# Mutating a minibinder against a bacterial carboxymuconolactone decarboxylase-like domain-containing protein

Target sequence: MSKDKRLIWHEVAPQGAKALFGIHHYVTTGTNLPEELIHLVFLRVSQINGCAHCIDLHTRDLLKTMPIDKVALLPVWAEVPHLFPEQYRAALAWAEEVTLLSETRASDEAYAAAAAAFPPQDLVDLTITIAAMNAFNRLGAPFRLPVKAQA

Starting binder sequence: MTILQYYLEVRVDEIRQNKGSPDYEENRQSFKEIIEEYKKDPEMQLYGGVTKKYLNELLEAVN

This is the structural model for those sequences.
């Protein structure tokens, strides 16, 4: 249990954690993005980054509105486009592009596709959503935050 | 559940599951001090989606 225990980052730096919670608060209460879309993006980004803590939380939230059959296929959404609305597919494509930025560089082609799918405010808010979850993943995974106990 | 709620509940579970460990009392006290700081911070409560009532319930859970 404690063999690989690392710092509990949000207790070590609570004011830094508050700043990140503030960005999350903006995303969930201050944008026009659909709530299910936000949870979808949170989960997909967390899967890409391999944050077990974040995957558990965001899977639980997404399952409140999306059936498990669709949630289980999220990592391969591009192979089953008929299961995800066009807006969701555009958000997922952009989320992957931005999360993998060091490899993709957010090419002109990817940006043009994202800009065609989202008005300017929504595109920026979506990108803030992606960036925020990447920040949480980069704290949760390196510090090995545990998942919630199974009931 | 908010991100902060999830963090705190995982922490409560860990503390309770490790009763009897050498660091149990220190970990429990450290957590309680953090909760008391959050109770004094309305902005943290707003951003984290937690109330003083909820935070007091977490304190009870580790007593």
């Amino acid at each position: 249990m404690s063999k690989d225990k690392r710092l509990i980052w949000h207790e070590v730096a609570p004011q830094g954690a508050k700043a990140l919670f503030g960005i999350h608060h903006y995303v969930t209460t201050g944008t026009n993005l659909p709530e299910e879309l936000i949870h979808l993006v949170f989960l997909r980004v967390s899967q890409i980054n391999g944050c077990a803590h974040c995957i558990d939380l965001h899977t639980r939230d997404l399952l409140k509105t999306m059936p498990i059959d669709k949630v289980a296929l999220l990592p391969v959404w591009a192979e089953v486009p008929h299961l995800f609305p066009e807006q969701y597919r555009a958000a997922l494509a952009w989320a992957e592009e931005v999360t993998l930025l060091s490899e993709t560089r957010a090419s002109d082609e990817a940006y043009a596709a994202a800009a065609a799918a989202f008005p300017p405010q929504d595109l920026v808010d979506l990108t803030i959503t992606i960036a925020a979850m990447n920040a949480f993943n980069r704290l949760g995974a390196p510090f090995r935050l545990p998942v919630k106990a199974q009931a | 559940m908010t991100i902060l709620q999830y963090y705190l509940e995982v922490r409560v579970d860990e503390i309770r599951q490790n009763k009897g460990s050498p660091d149990y009392e220190e970990n429990r006290q450290s957590f309680k001090e953090i909760i008391e700081e959050y109770k004094k911070d309305p902005e943290m409560q707003l951003y984290g989606g937690v109330t003083k009532k909820y935070l007091n319930e977490l304190l009870e859970a580790v007593n």

All structures and binding effects described here are predicted by computation, and none should be taken as an experimental result.

## The loop facing target Lys18

The first mutant carries p.Asp41Pro, in the binder loop before helix 3, where Asp41 forms a salt bridge with target Lys18. Predicted affinity decreases sharply, and the starting design remains the running best. Pro41 only grazes Lys18. Binder Glu43 also loses its salt bridge to that lysine, and binder Leu46 and Tyr47 lose contact with target His25 and Lys18, respectively. New contacts from binder Glu37 to target Pro14, Gln15 and Lys18 do not compensate. Proline probably both removes a useful charge and distorts the approach to helix 3.

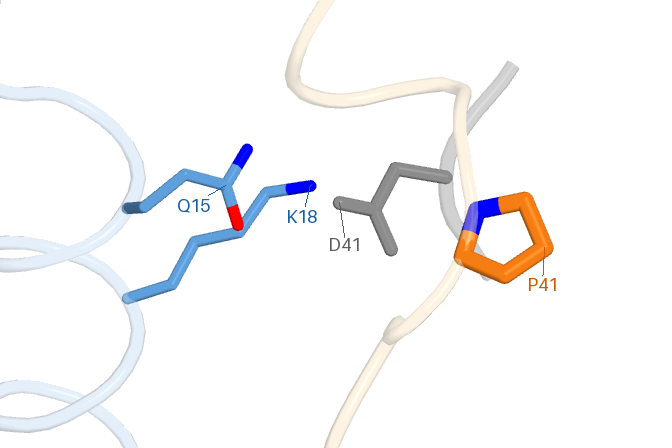
The p.Asp41Pro mutation near target Gln15 and Lys18, with the old side chain in gray, the new one in orange and target residues in blue. These views use one predicted model apiece and draw its polar contacts as dashes; the discussion ignores those that don't recur across predictions.

With p.Asp41Gln, the same salt-bridging aspartate becomes a longer, neutral amide. The modelled interaction gets weaker, and the mutation is dropped. Gln41 makes only marginal contact with target Gln15 and Lys18, while binder Arg11 loses its packing against target Glu11. Glutamine lacks proline's backbone restrictions, so the missing negative charge is a likely cause shared by both mutants.

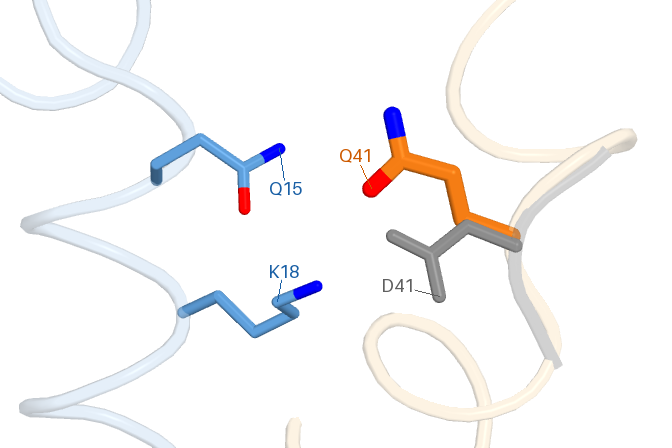
The p.Asp41Gln mutation beside target Gln15 and Lys18.

## Helices 1 and 2 and the amino terminus

In binder helix 1, p.Leu4Tyr replaces a leucine that rests against target Phe21. The change is computed to be unfavorable, so Leu4 stays. Tyr4 still meets Phe21, and the contacts alone do not explain the result. A rigid ring with a polar hydroxyl may fit this nonpolar spot less comfortably than an aliphatic chain.

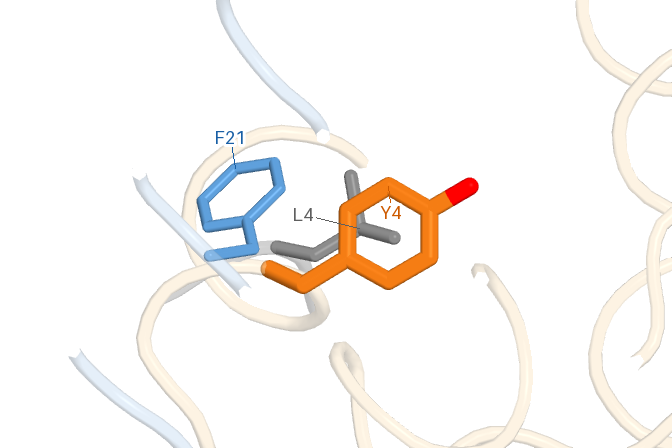
The p.Leu4Tyr mutation next to target Phe21.

The mutation p.Phe31Tyr adds a hydroxyl to a helix 2 ring that only brushes target Glu11. Predicted affinity is about the same, and the running best is unchanged. Tyr31 remains at the fringe of Glu11, but binder Tyr7 changes partners: it leaves target Trp9, Phe21 and His53, contacts Ile8 and Glu11, and hydrogen-bonds to Glu11. The two arrangements of Tyr7 appear to be of similar value here.

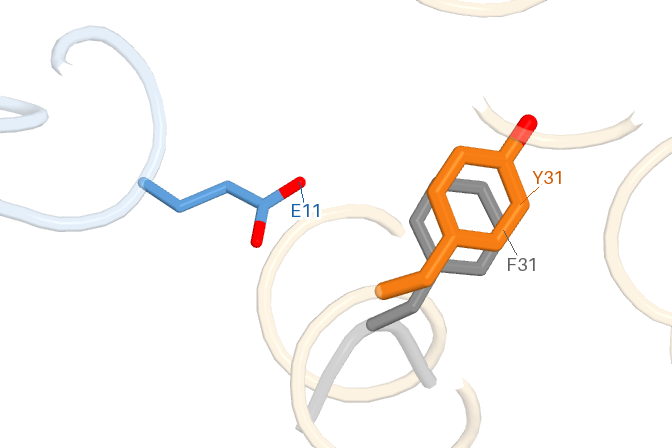
The p.Phe31Tyr mutation near target Glu11.

Also in helix 2, p.Glu25Gln neutralizes a binder glutamate that has no lasting contact with the target. The predicted effect is neutral, and the mutation is not kept. Gln25 finds no partner either, which suggests that this charge lies too far from the interface to matter much.

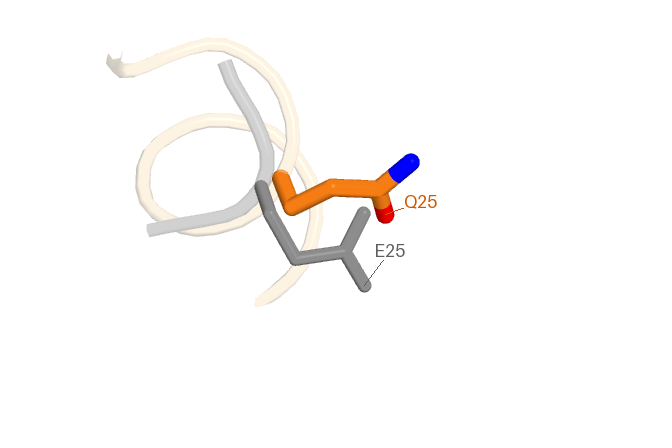
The p.Glu25Gln mutation, with no target residue close enough to be drawn.

At the binder's amino terminus, p.Met1Val shortens a side chain that lies against target Lys148. The modelled interaction holds roughly steady, and Met1 is retained. Val1 gives up the Lys148 contact, while its backbone hydrogen-bonds to target Asp61. A mobile chain end can plausibly trade one modest contact for another at little cost.

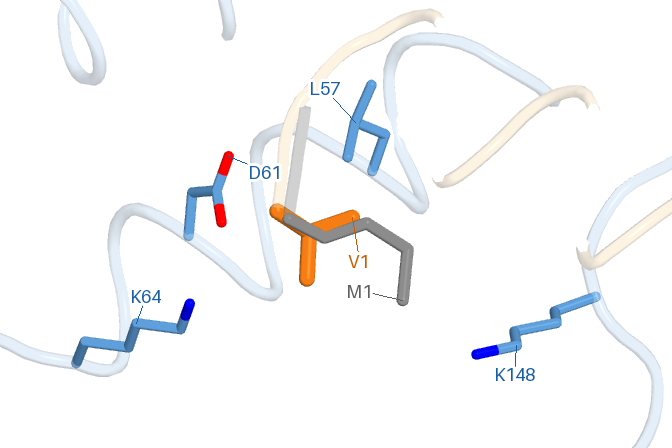
The p.Met1Val mutation among target Leu57, Asp61, Lys64 and Lys148.

The next mutant, p.Gln17Ala, trims a helix 1 glutamine that just reaches target Ala149. Predicted affinity hardly moves, and the starting design is still the running best. Ala17 has no consistent target contact, though binder Ile34 picks up target Pro14. The glutamine's glancing contact seems to contribute little.

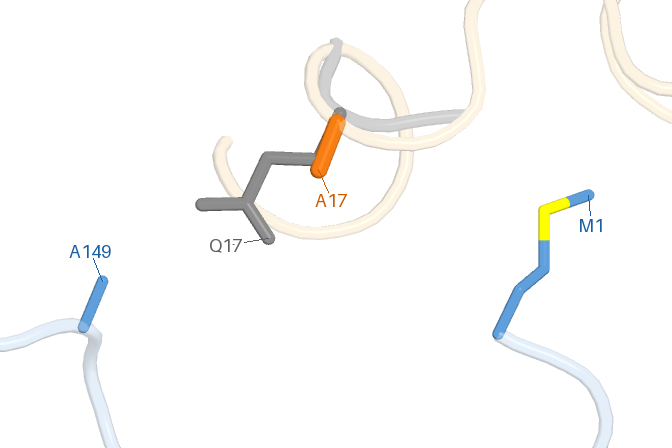
The p.Gln17Ala mutation near target Met1 and Ala149.

## Connecting loops and the face of helix 1

Back in the loop before helix 3, p.Asp41Ala puts a methyl group in place of the side chain that pairs with target Lys18. The predicted effect is negative, and Asp41 stays. Ala41 makes no stable contact with the target. Binder Tyr7 exchanges target Trp9 and Phe21 for Ile8, and binder Arg11 loses packing against target Glu11. Proline, glutamine and alanine differ widely in shape, yet all lose the salt bridge and all fare worse, which points to the carboxylate as the useful feature.

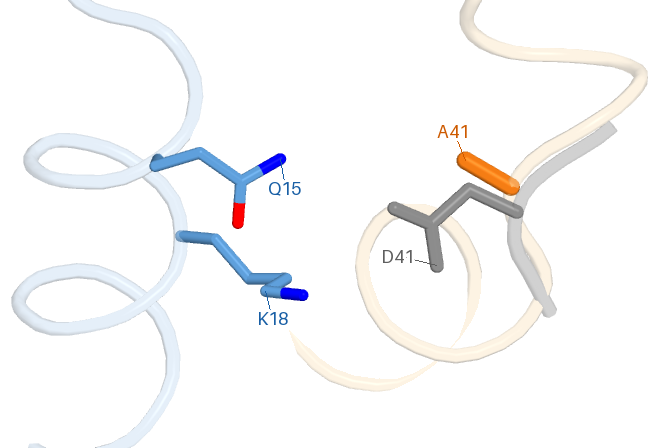
The p.Asp41Ala mutation facing target Gln15 and Lys18.

At the start of helix 1, p.Ile3Pro alters a residue nestled among target Phe21, His24, Leu57 and Phe136. Predicted affinity increases, and this mutant becomes the running best. Pro3 keeps Phe21, His24 and Phe136 but lets go of Leu57. Proline is well tolerated in a helix's first turn, where its missing amide hydrogen costs little, and its compact ring may steady the helix while fitting between the aromatic side chains. Binder Tyr7 again moves from target Trp9, Phe21 and His53 to Ile8 and Glu11, with a hydrogen bond to Glu11. That shift brings no predicted gain with p.Phe31Tyr, so it is unlikely to be the whole explanation.

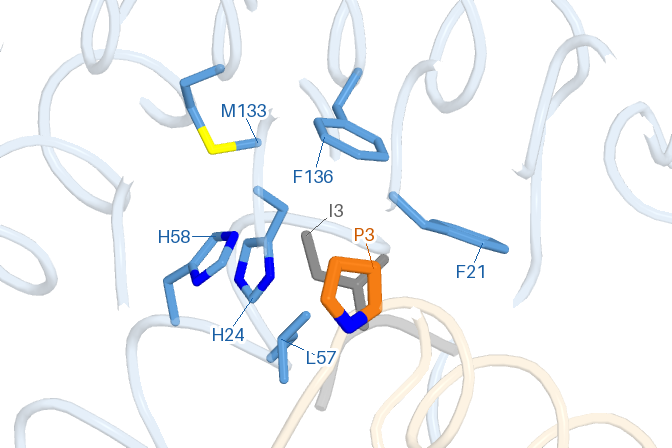
The p.Ile3Pro mutation amid target Phe21, His24, Leu57, His58, Met133 and Phe136.

On the Pro3 background, p.Ser21Thr adds a methyl group to a binder loop residue with no persistent target contact. The modelled interaction is essentially unchanged, so Ser21 remains. Thr21 also stays clear of the target, as might be expected of a conservative change away from the interface. Elsewhere, binder Tyr47 loses contact with target Lys18 without an evident penalty.

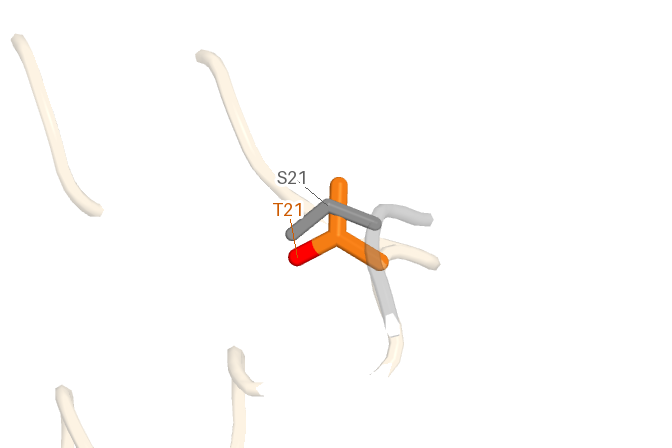
The p.Ser21Thr mutation, with no target residue near enough to appear.

The mutation p.Gln17Met offers a nonpolar chain of similar length where binder Gln17 skims target Ala149. It is computed to be neutral and is not carried forward. Met17 likewise only skims Ala149. With glutamine, alanine and methionine all faring alike, this position appears too peripheral to discriminate among them.

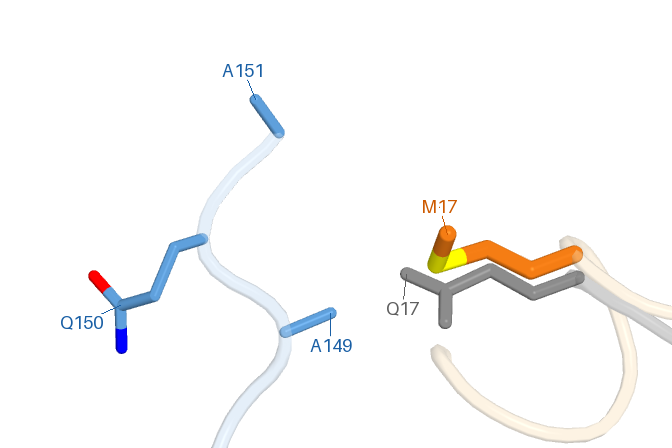
The p.Gln17Met mutation near target Ala149, Gln150 and Ala151.

With p.Tyr6Gln, helix 1 loses a ring that contacts target His53, Asp56, Leu57 and Lys148 and hydrogen-bonds to Asp56 and the Lys148 backbone. Predicted affinity stays about level, and the running best keeps Tyr6. Gln6 lies against His53 and Leu57 and hydrogen-bonds to both the side chain and the backbone of His53. Binder Tyr7 returns from target Ile8 and Glu11 to Trp9, Phe21 and His53. The new hydrogen bonds may offset the lost ones, so a well-connected residue is not necessarily irreplaceable.

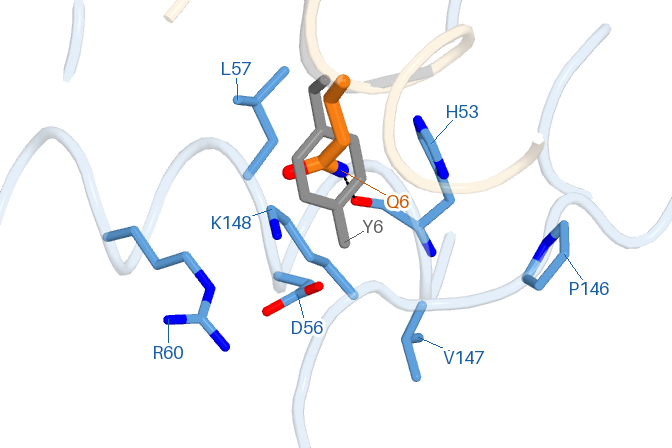
The p.Tyr6Gln mutation beside target His53, Asp56, Leu57 and Lys148.

In p.Leu4Met, the branched binder leucine touching target Phe21 gives way to an unbranched, sulfur-containing chain. The modelled interaction gets stronger, and the running best now carries both Pro3 and Met4. Met4 has the same partner as before, so the contacts do not account for the gain. Its flexible chain and polarizable sulfur may settle against the aromatic ring more closely than leucine can. That would also fit the poorer prediction for the stiff, bulky tyrosine, although that mutant still had Ile3.

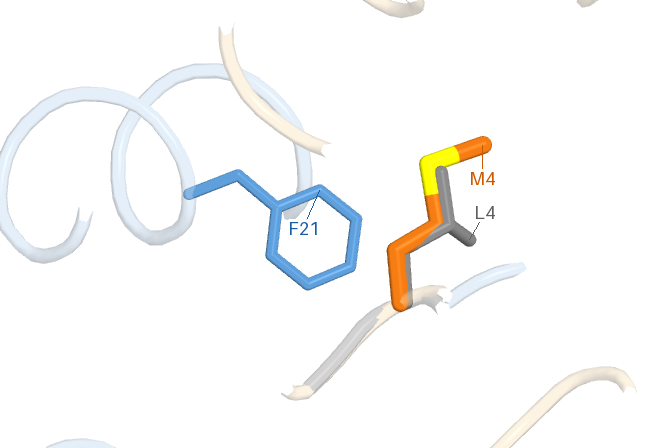
The p.Leu4Met mutation against target Phe21.

Further along helix 1, p.Arg11Glu reverses a charge. Binder Arg11 forms a salt bridge with target Glu11 and rests against Ile8, but also sits near the positive charge of target Lys5. The predicted effect is negative, and Arg11 is retained. The new glutamate loses the bridge and the Ile8 contact and faces the like charge of target Glu11. Binder Tyr7 leaves target Ile8 and Glu11 for Trp9 and Phe21, and binder Thr2 gains target His24. Turning an attraction into a repulsion probably outweighs any relief near Lys5.

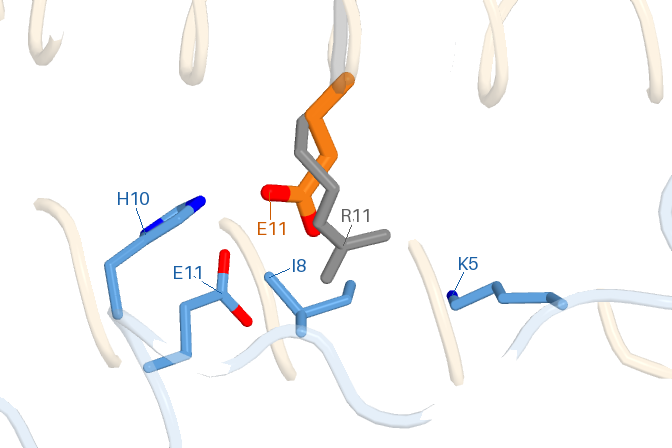
The p.Arg11Glu mutation among target Lys5, Ile8, His10 and Glu11.

## Helix 2 and the surface around target Phe21 and His25

In binder helix 3, p.Leu46Val shortens a side chain that leans on target His25. Predicted affinity is little changed, and the mutation is set aside. Val46 scarcely reaches His25. Binder Ser30 gains a hydrogen bond to target Glu11, and binder Glu37 takes over from Met44 in contacting target Pro14. Either the leucine's contact is minor or these adjustments make up for it.

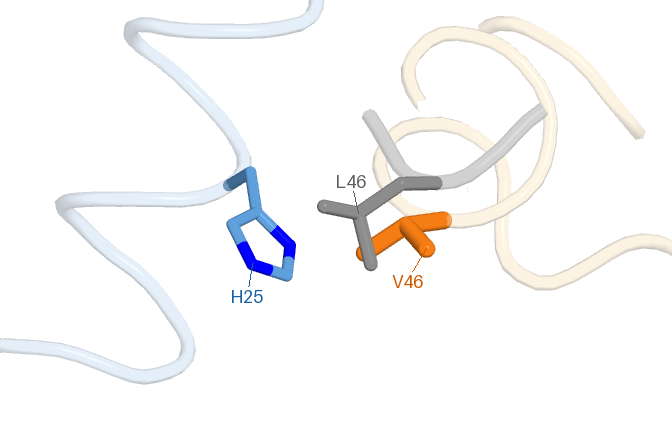
The p.Leu46Val mutation next to target His25.

The mutation p.Asn27Ile makes a helix 2 position nonpolar, where binder Asn27 has no regular target partner. The predicted effect is negligible, and the running best stands. Ile27 has no such partner either, although binder Asp13 gains a contact with target Ala149. A hydrophobic side chain presumably adds little when it has no target surface to cover.

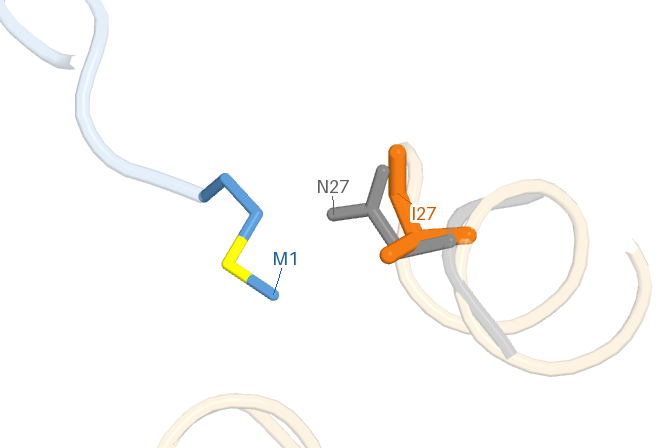
The p.Asn27Ile mutation with target Met1 nearby.

With p.Pro3Ile, the original isoleucine returns, now beside Met4, in place of the proline that contacts target Phe21, His24 and Phe136. The change is computed to be strongly unfavorable, so Pro3 stays. Ile3 keeps those partners and adds target Leu57 and His58, while binder Tyr7 swings from target Ile8 and Glu11 back to Trp9, Phe21 and His53. Touching more of the target evidently does not guarantee a better prediction. Proline is favored beside either Leu4 or Met4, which supports a role for its compact shape or constrained backbone.

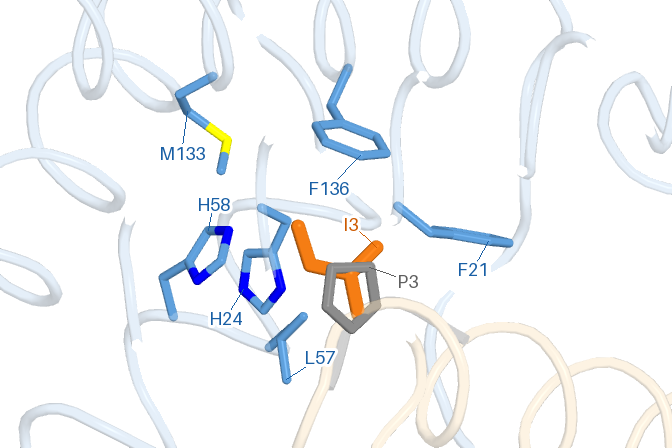
The p.Pro3Ile mutation amid target Phe21, His24, Leu57, His58, Met133 and Phe136.

In helix 3, p.Tyr47Leu replaces a ring that spans target Lys18, Phe21, Gly22 and His25. The modelled interaction is about as strong as before, and Tyr47 is kept. Leu47 covers the same residues, and binder Asp13 gains a hydrogen bond to the backbone of target Ala149. Nonpolar bulk seems to matter more here than the ring or its hydroxyl.

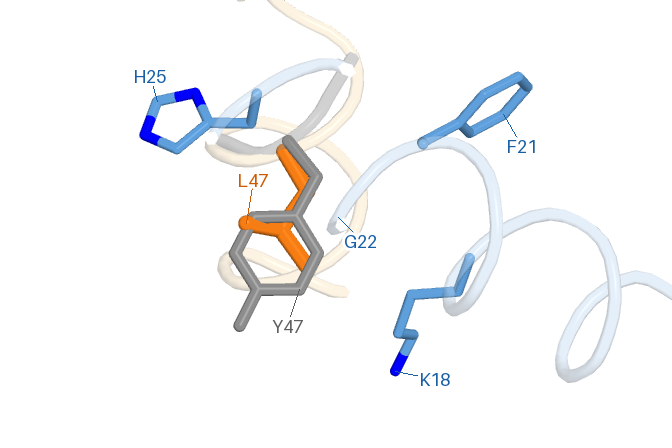
The p.Tyr47Leu mutation over target Lys18, Phe21, Gly22 and His25.

## The resulting design and the target's preferences

The best design overall carries p.Ile3Pro and p.Leu4Met. Its predicted affinity is much higher than that of the starting design, and its interface is modelled with confidence.

Final binder sequence: MTPMQYYLEVRVDEIRQNKGSPDYEENRQSFKEIIEEYKKDPEMQLYGGVTKKYLNELLEAVN

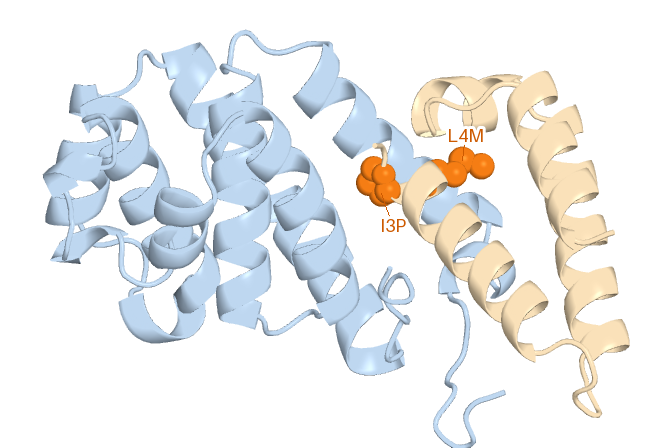
The whole final complex, with the target in pale blue, the binder in pale orange and the side chains that differ from the start as orange spheres.

The predictions favor well-fitted nonpolar side chains around target Phe21: a compact proline at binder position 3, which also meets target His24 and Phe136, and a flexible methionine at position 4. Binder Met44 and Tyr47 complete the cover over Phe21, and leucine serves about as well at position 47.

They also favor complementary charges, with aspartate at binder position 41 facing target Lys18 and arginine at position 11 facing target Glu11. The model shows further salt bridges from binder Glu9, Glu14 and Glu43 to target Lys148, Lys5 and Lys18, respectively, and packing of binder Val10 against target Pro146 to Lys148, but these positions are untested. Binder position 6 accepts tyrosine or glutamine, both able to hydrogen-bond around target His53 and Asp56. The substitutions tried at binder positions 1, 17, 21, 25, 27, 31 and 46 make little predicted difference.

The choices to avoid, according to the predictions, are isoleucine at binder position 3, tyrosine at position 4, a negative charge at position 11, and a neutral residue at position 41, above all proline.